Q: A lone phenylalanine sits on a helix at the binding site of this target, an HTH cro/C1-type domain-containing protein.

The target sequence is: MSMHNPPHPGEFIKATYMDPYGLSCRYLAKQLDVAASTLNRILKGQSGISPEMALRLSKALGRSPESWLAMQQAYDLWIIRKEIRLDDVHKVELSAL

The binder, a nanobody, starts as: QVQLVESGGGMVQPGGSLRLSCAASGFTSDDYWDSWVRRAPGKGPEWVSVIFPDGGFTSYADSVEGRFTISRDNAKNTLYLQMNSLKPEDTALYYCARHERGPSGSTITYWGQGTQVTVSS

This is the structural model for those sequences.
């Protein structure tokens, strides 16, 4: 299930739905009913896709909200796997009680 | 030079199946994702399906979900689209695309020449 260097959802939105159609951030933000600054942070990879944003993206652009969230999850896991140390995290033995 | 070559298109009756292939060559980066895009007569491009590196994530347009399956064979450097339960509205020129990611978050998209799919009785 781990992926190598997945795109941030903002990069996907830009490449798939904006650039081919010439859609501006201002226009798409209006269609999503969000501030342009909110969408711009997502497109730049500075903010992630919330469940509410996933619902808005699903209605405006298609694909399931779960698909949008899975894309964000893949990115987040990729980033944090490079940064986190798990050496002190230990498996819980559930049968030892 | 980088190249994407589609094959497997053709004419089929409604309810039929086709499998499209896209052979990739000349690419040296492993930092990319792939997609299938179709252009129906008189319409703009529609992003049908995407697959992220290592096949860990796939996504489909609402119009094809449950009928189409994207996959990739990394050993053969080949992208596939299995199309089942085909409908007349699936008639289009089908392209594969590779979206290569640059170091500063830029994306370069490479396109194949397309393969025609025609669904009619």
């Amino acid at each position: 299930m781990s992926m190598h260097n997945p795109p941030h959802p903002g990069e996907f939105i830009k490449a798939t739905y904006m650039d081919p159609y010439g859609l501006s951030c201002r226009y798409l933000a209006k269609q999503l009913d969000v501030a342009a600054s909110t969408l711009n942070r997502i497109l730049k990879g500075q903010s992630g896709i919330s469940p509410e944003m996933a619902l808005r993206l699903s209605k405006a652009l298609g694909r399931s909200p779960e698909s949008w969230l899975a894309m964000q999850q893949a990115y987040d896991l990729w980033i944090i796997r490079k940064e986190i140390r798990l050496d002190d995290v230990h498996k819980v033995e559930l049968s030892a009680l | 030079q980088v190249q994407l070559v589609e094959s497997g298109g053709g004419m089929v009756q409604p309810g039929g199946s086709l499998r499209l292939s896209c052979a990739a060559s000349g690419f040296t980066s492993d930092d990319y994702w792939d997609s299938w895009v179709r252009r129906a007569p008189g319409k703009g491009p529609e992003w049908v399906s995407v697959i992220f590196p290592d096949g860990g994530f796939t996504s489909y347009a609402d119009s094809v979900e449950g009928r189409f399956t994207i996959s990739r064979d990394n050993a053969k450097n080949t992208l596939y689209l299995q199309m089942n339960s085909l409908k007349p509205e699936d008639t289009a020129l089908y392209y594969c695309a590779r979206h290569e990611r640059g170091p500063s978050g830029s994306t370069i998209t490479y396109w194949g020449q397309g393969t025609q799919v025609t669904v009619s009785s």

How do they meet?

A: Every structure and outcome here is computed, with no binding measurements behind it. Numbering runs sequentially along each chain, without an antibody scheme. That phenylalanine, target F12, lies against binder W33 and V50. The binder's F52 and F57 share target M3 and M71, its R101 pairs with target E11, and its framework reaches target T16, P20, Y21 and R63. Each trial is compared with the parent sequence, the best design so far.

Q: What is your verdict on G56Y in the binder's CDR2: a help, a hindrance, or neither?

A: Neither, really, by prediction. Glycine only grazes target M3, while tyrosine rests on target A74, and binder D30 and P53 pick up target H4. The added contacts bring no clear benefit, so the parent sequence stays.

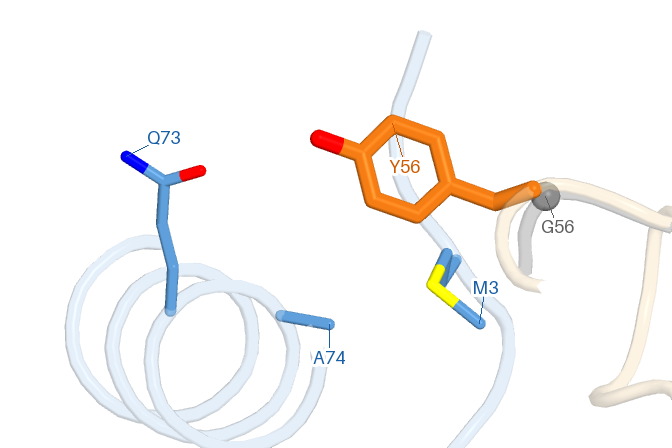
G56Y, with the old residue in gray, the new in orange, and target M3, Q73 and A74 in blue. In every panel, a dashed line is a polar contact in that particular model; the text follows the consensus of the predictions, so the two can differ.

Q: What's the verdict on P103K in CDR3?

A: Neutral. Predicted binding is about the same. Neither proline nor lysine keeps in contact with the target, so the new charge has no evident partner and is not kept.

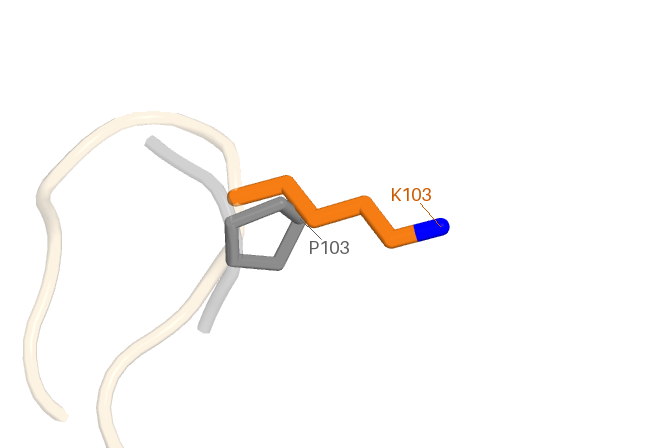
P103K, with no target residue near enough to draw.

Q: Does V50Y in CDR2 weaken binding?

A: No, modelled binding looks unaffected. Tyrosine keeps valine's contact with target F12 and adds target R63. Nearby contacts are traded: binder W33 gains a hydrogen bond to target T16, for instance, while binder W47 loses one to R63. The changes may cancel out, and valine stays.

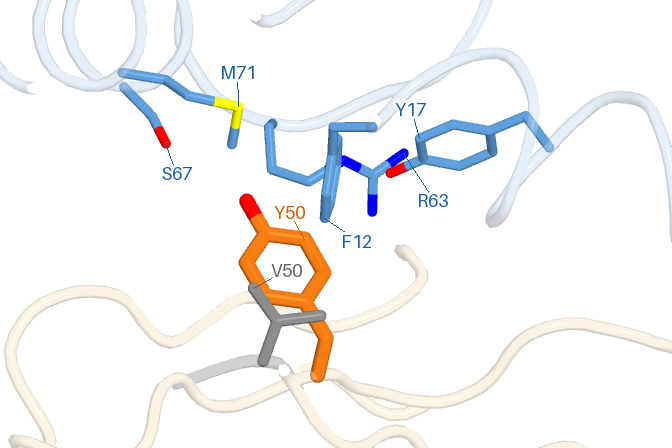
V50Y among target F12, Y17, R63, S67 and M71.

Q: Categorise D54Y in CDR2: affinity-enhancing, affinity-reducing, or affinity-neutral.

A: Affinity-neutral, as computed. Aspartate just brushes target H4, and tyrosine lies against it. Covering this histidine near the chain's end seems to offer little, and the mutation is dropped.

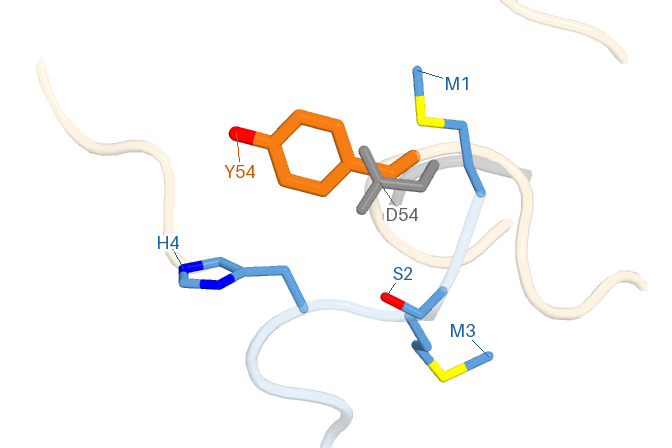
D54Y beside target M1, S2, M3 and H4.

Q: Is G56K a gain-of-affinity substitution?

A: No, expected affinity is essentially unchanged. Glycine's faint contact with target M3 gives way to a lysine with no lasting partner, while binder W47 swaps target P20 for Y17. The parent sequence stands.

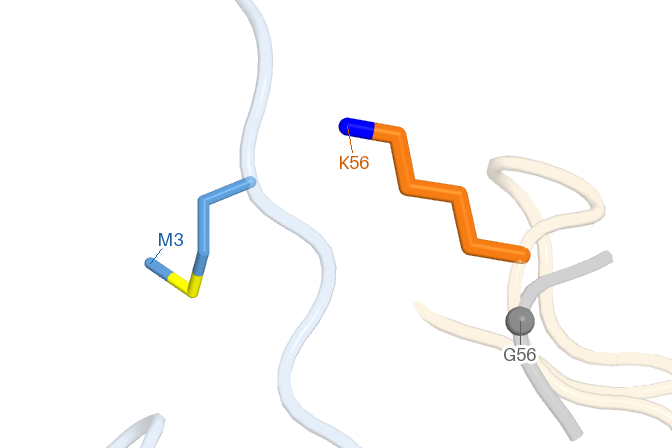
G56K near target M3.

Q: Is S106N in CDR3 a help, a hindrance, or neither?

A: Neither, the predictions suggest. Serine is at the fringe of target E11, and asparagine, though able to form hydrogen bonds, settles on nothing in the target. Serine is retained.

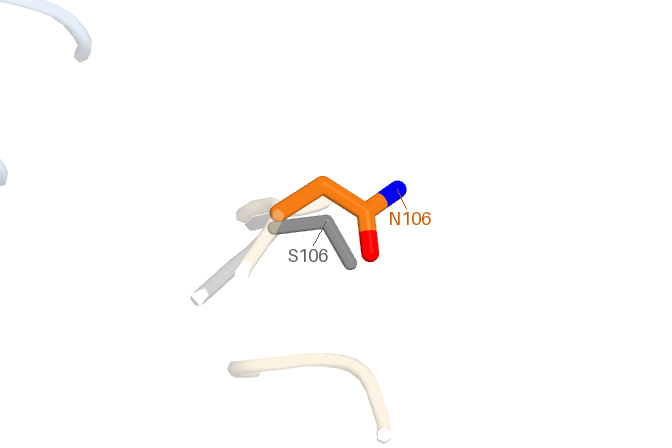
S106N, with no target residue in drawing range.

Q: What's the verdict on F52R in CDR2?

A: Unfavourable, with weaker predicted binding. Phenylalanine nestles among target M3, P6, P7 and M71, whereas the arginine variant cannot be placed reliably. Methionines and prolines probably make poor surroundings for a charge, and F52 stays.

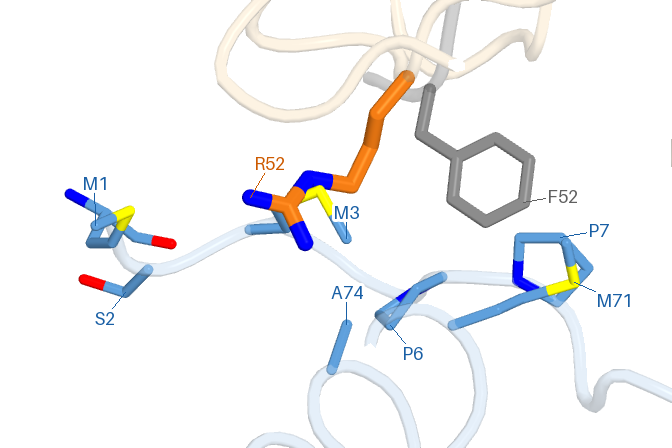
F52R overlaid on the parent's pose, near target M3, P6, P7 and M71.

Q: Does S29F in CDR1 weaken binding?

A: No, computed binding looks unaffected. Neither side chain engages the target consistently, so the ring apparently has nothing to cover. It is not carried forward.

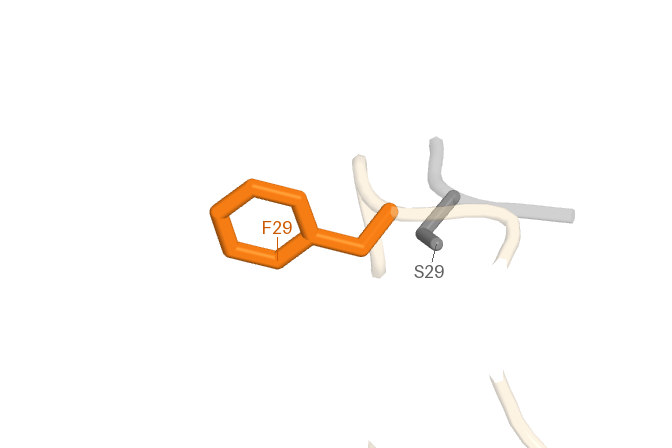
S29F, with no target residue close enough to show.

Q: How would you categorise F57R in CDR2?

A: Affinity-reducing, by prediction. Phenylalanine covers target M3, S67, A70 and M71, and with arginine no dependable binding arrangement emerges. This largely nonpolar patch likely cannot repay the cost of stripping water from a charge. The starting design remains the parent sequence.

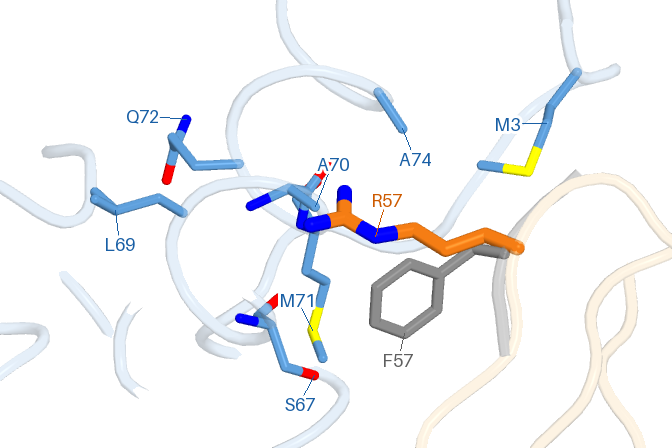
F57R overlaid on the parent's pose, near target M3, S67, A70 and M71.

Q: Is G56Y+H99F+T107G, spanning CDR2 and CDR3, a gain-of-affinity combination?

A: Yes, predicted affinity improves. Binder Y56 lies against target M1 and M3, where glycine only grazes M3. Binder F99 reaches target A15, where histidine has no stable contact, and T107G gives up a hydrogen bond to target E11. Extra nonpolar contact may outweigh that loss, but no single mutation can take the credit, and G56Y alone is neutral. All three enter the parent sequence.

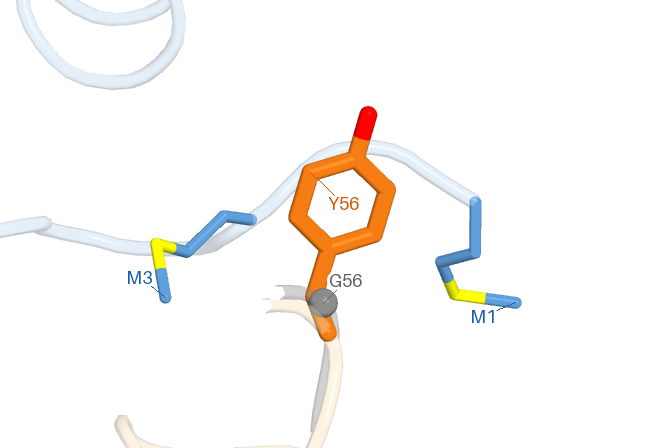
G56Y beside target M1 and M3.

Q: Your verdict on T109Y in CDR3: a help, a hindrance, or neither?

A: A help, as modelled. Threonine has no lasting hold on the target, while tyrosine leans on target A15 and hydrogen-bonds to T16. Its length and hydroxyl plausibly suit this pairing of a small nonpolar residue with a polar one. Although binder F52 and Y56 lose their packing against target M3, T109Y is kept.

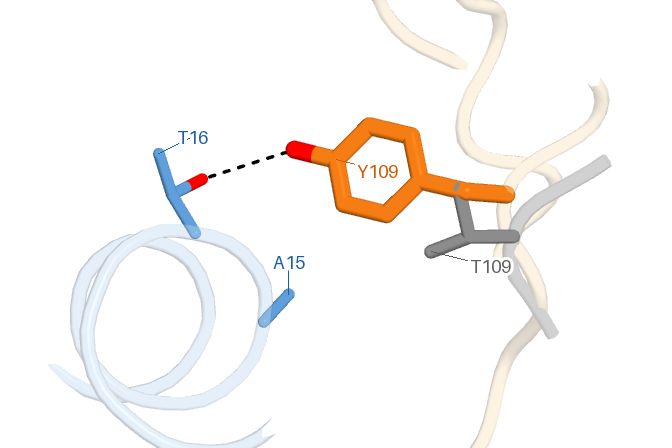
T109Y beside target A15 and T16.

Q: What's the verdict on P103K in this new parent sequence?

A: Neutral, with expected binding about unchanged. Neither residue engages the target here either. Binder P45 loses its backbone hydrogen bond to target Y21, and binder R101 its packing against target E11, at no clear cost. Proline stays.

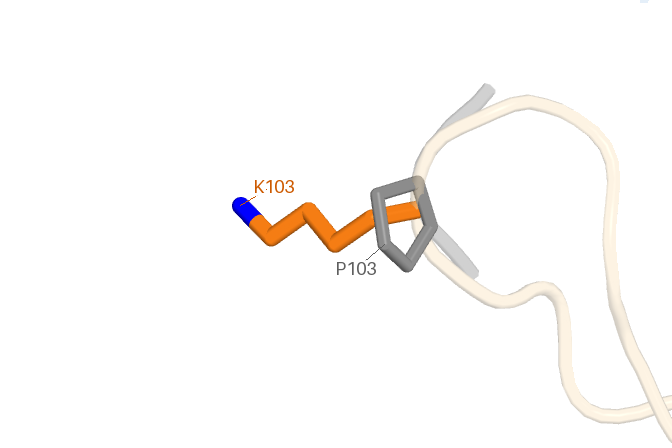
P103K, with no target residue near enough to appear.

Q: Does F57I weaken binding?

A: No, it is predicted to strengthen it. Phenylalanine now sits on target A70 and M71, while isoleucine takes A70 and A74, and binder D62 stops resting against target R63. A compact, branched hydrophobe may fit the alanines of this helix better than a ring, without arginine's charge. F57I joins the parent sequence.

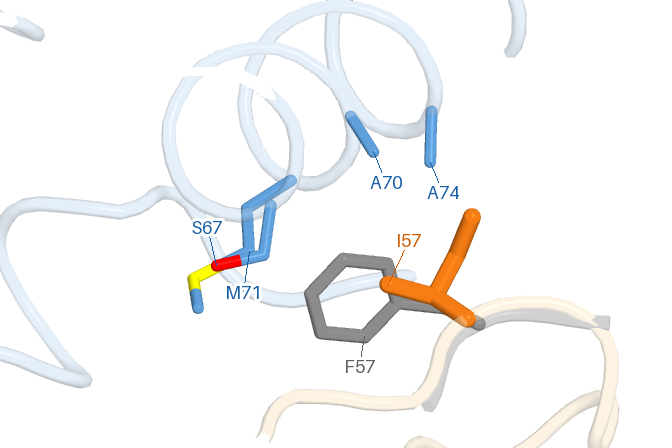
F57I facing target S67, A70, M71 and A74.

Q: Categorise Y56F+F99Y+Y109W: enhancing, reducing, or neutral for affinity.

A: Affinity-reducing, as computed. Binder position 56 loses its faint contact with target M3, while binder Y99 keeps target A15 and adds E11. Binder W109 stays on A15 but hydrogen-bonds to its backbone instead of to target T16. Losing the T16 bond could matter, though the three effects cannot be separated. None is kept.

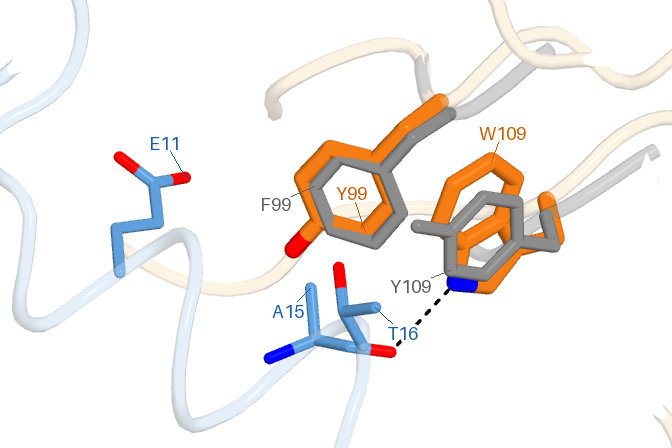
Y109W and F99Y beside target E11, A15 and T16.

Q: Is F52D a gain-of-affinity substitution?

A: No, it greatly reduces predicted affinity. The parent's ring lies among target P7, F12 and M71, and the aspartate variant has no trustworthy placement. With both charges faring poorly, this pocket appears to want nonpolar bulk. F52 remains.

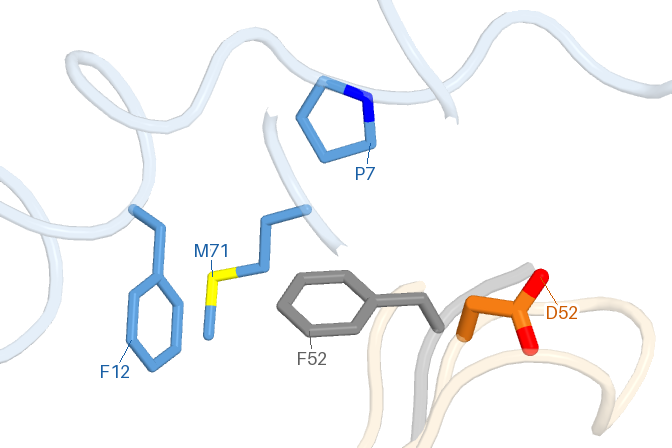
F52D overlaid on the parent's pose, near target P7, F12 and M71.

Q: Would D30I in CDR1 be a help, a hindrance, or neither?

A: Neither, really, in the predictions. Aspartate touches target H4 and makes a backbone hydrogen bond to it, and isoleucine keeps neither contact. That again suggests H4 contributes little. The parent sequence is unchanged.

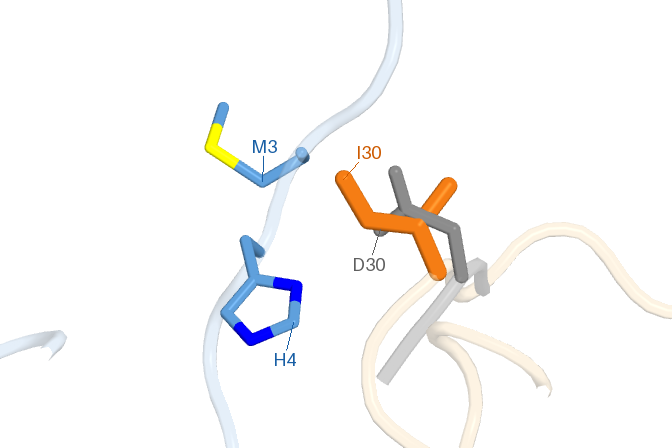
D30I near target M3 and H4.

Q: What's the verdict on P53G in CDR2?

A: Favourable: modelled binding improves. Proline rests on target H4, whereas glycine merely skims target M3. However, binder Y56 gains target A74, and binder I57 gains target M71. A more flexible backbone may let these neighbours settle against the helix. P53G is carried forward.

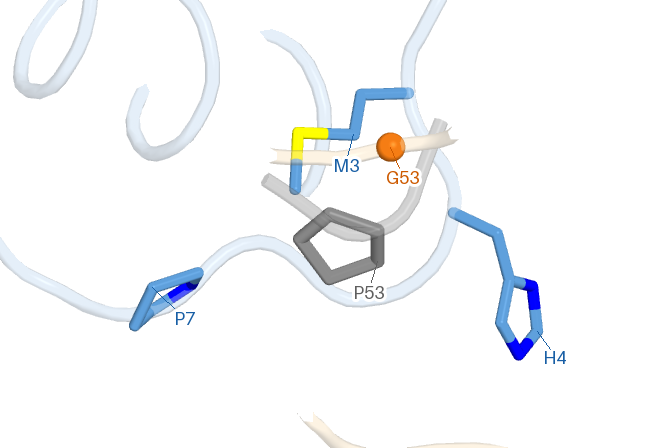
P53G near target M3, H4 and P7.

Q: Does D31Q+F52A+I57M, across CDR1 and CDR2, weaken binding?

A: Yes, predicted binding is far weaker. D31Q loses a hydrogen bond to target N5. F52A gives up target M3, P7, F12 and M71 for P6 alone. The binder shifts, and its M57 meets target P6, P7, M71 and A74 instead of isoleucine's A70 and M71, while its W47 leaves target P20 and Y21. Removing the ring is a plausible cause, given the other F52 trials, but is not isolated here. All three are discarded.

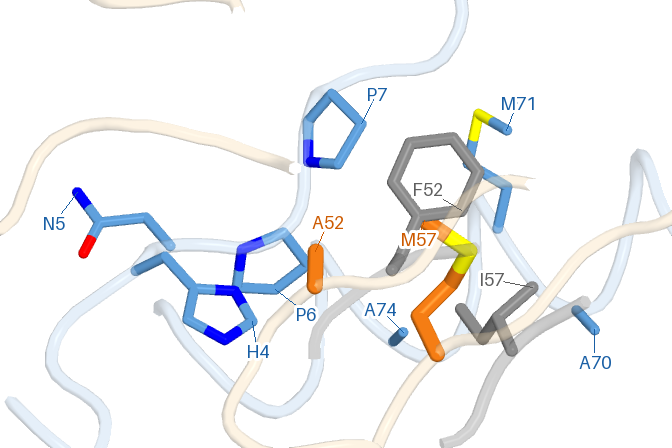
I57M and F52A among target P6, P7, A70, M71 and A74.

Q: How would you categorise R101N in CDR3?

A: Strongly affinity-reducing, by prediction. Arginine forms a salt bridge with target E11, lies along target P7 and E11, and hydrogen-bonds to the backbone of target N5. Short, neutral asparagine scarcely reaches E11, so both length and charge probably matter. Binder F52 and Y56 also lose contacts, and gains at binder D31, I57 and F99 do not compensate. R101 stays.

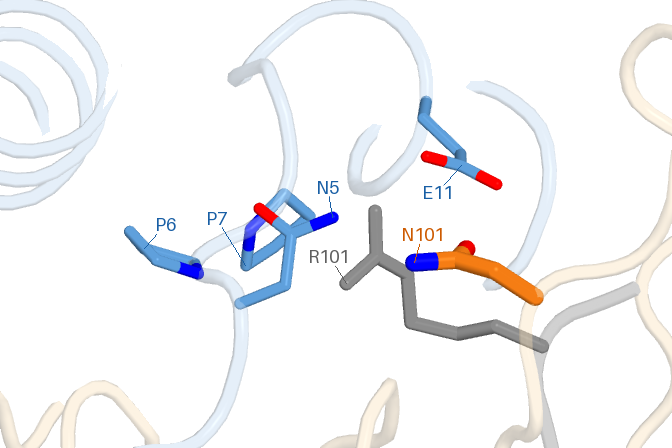
R101N near target N5, P6, P7 and E11.

Q: Which design comes out best overall?

A: The one carrying P53G+G56Y+F57I+H99F+T107G+T109Y. It is predicted to bind far better than the start, with a confidently modelled interface.

Its sequence is: QVQLVESGGGMVQPGGSLRLSCAASGFTSDDYWDSWVRRAPGKGPEWVSVIFGDGYITSYADSVEGRFTISRDNAKNTLYLQMNSLKPEDTALYYCARFERGPSGSGIYYWGQGTQVTVSS

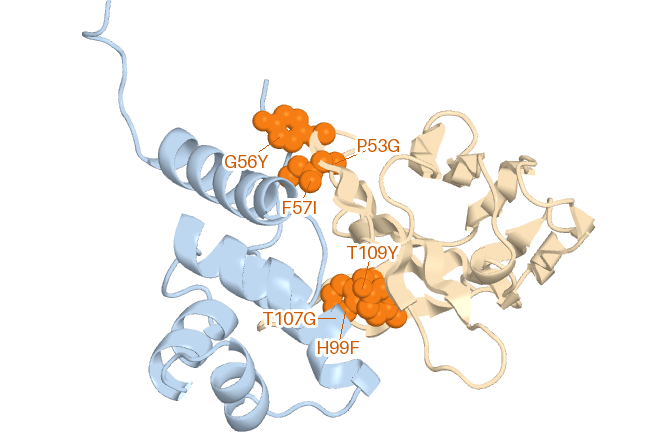
The whole final complex, with the target in pale blue, the binder in pale orange, and side chains that differ from the start as orange spheres.

Q: What does this target want from a binder?

A: The predictions favor two anchors: a large nonpolar ring at binder position 52, against target M3, P7, F12 and M71, and a long, positive arginine at 101, paired with target E11. Around them they favor a branched hydrophobe at binder 57 for target A70 and M71, glycine at binder 53, and tyrosine at binder 109 for target A15 and T16. Binder Y56, F99 and G107 are supported only as a group. Binder W33, W47 and S59 also line the interface, though no trial tests them.

The predictions argue against putting a charge at binder 52, placing arginine at 57, or trading R101 for a short, neutral residue. They show little to gain from the mutations at binder 29, 103 and 106, which make no lasting contact, or from simply adding contact with target H4.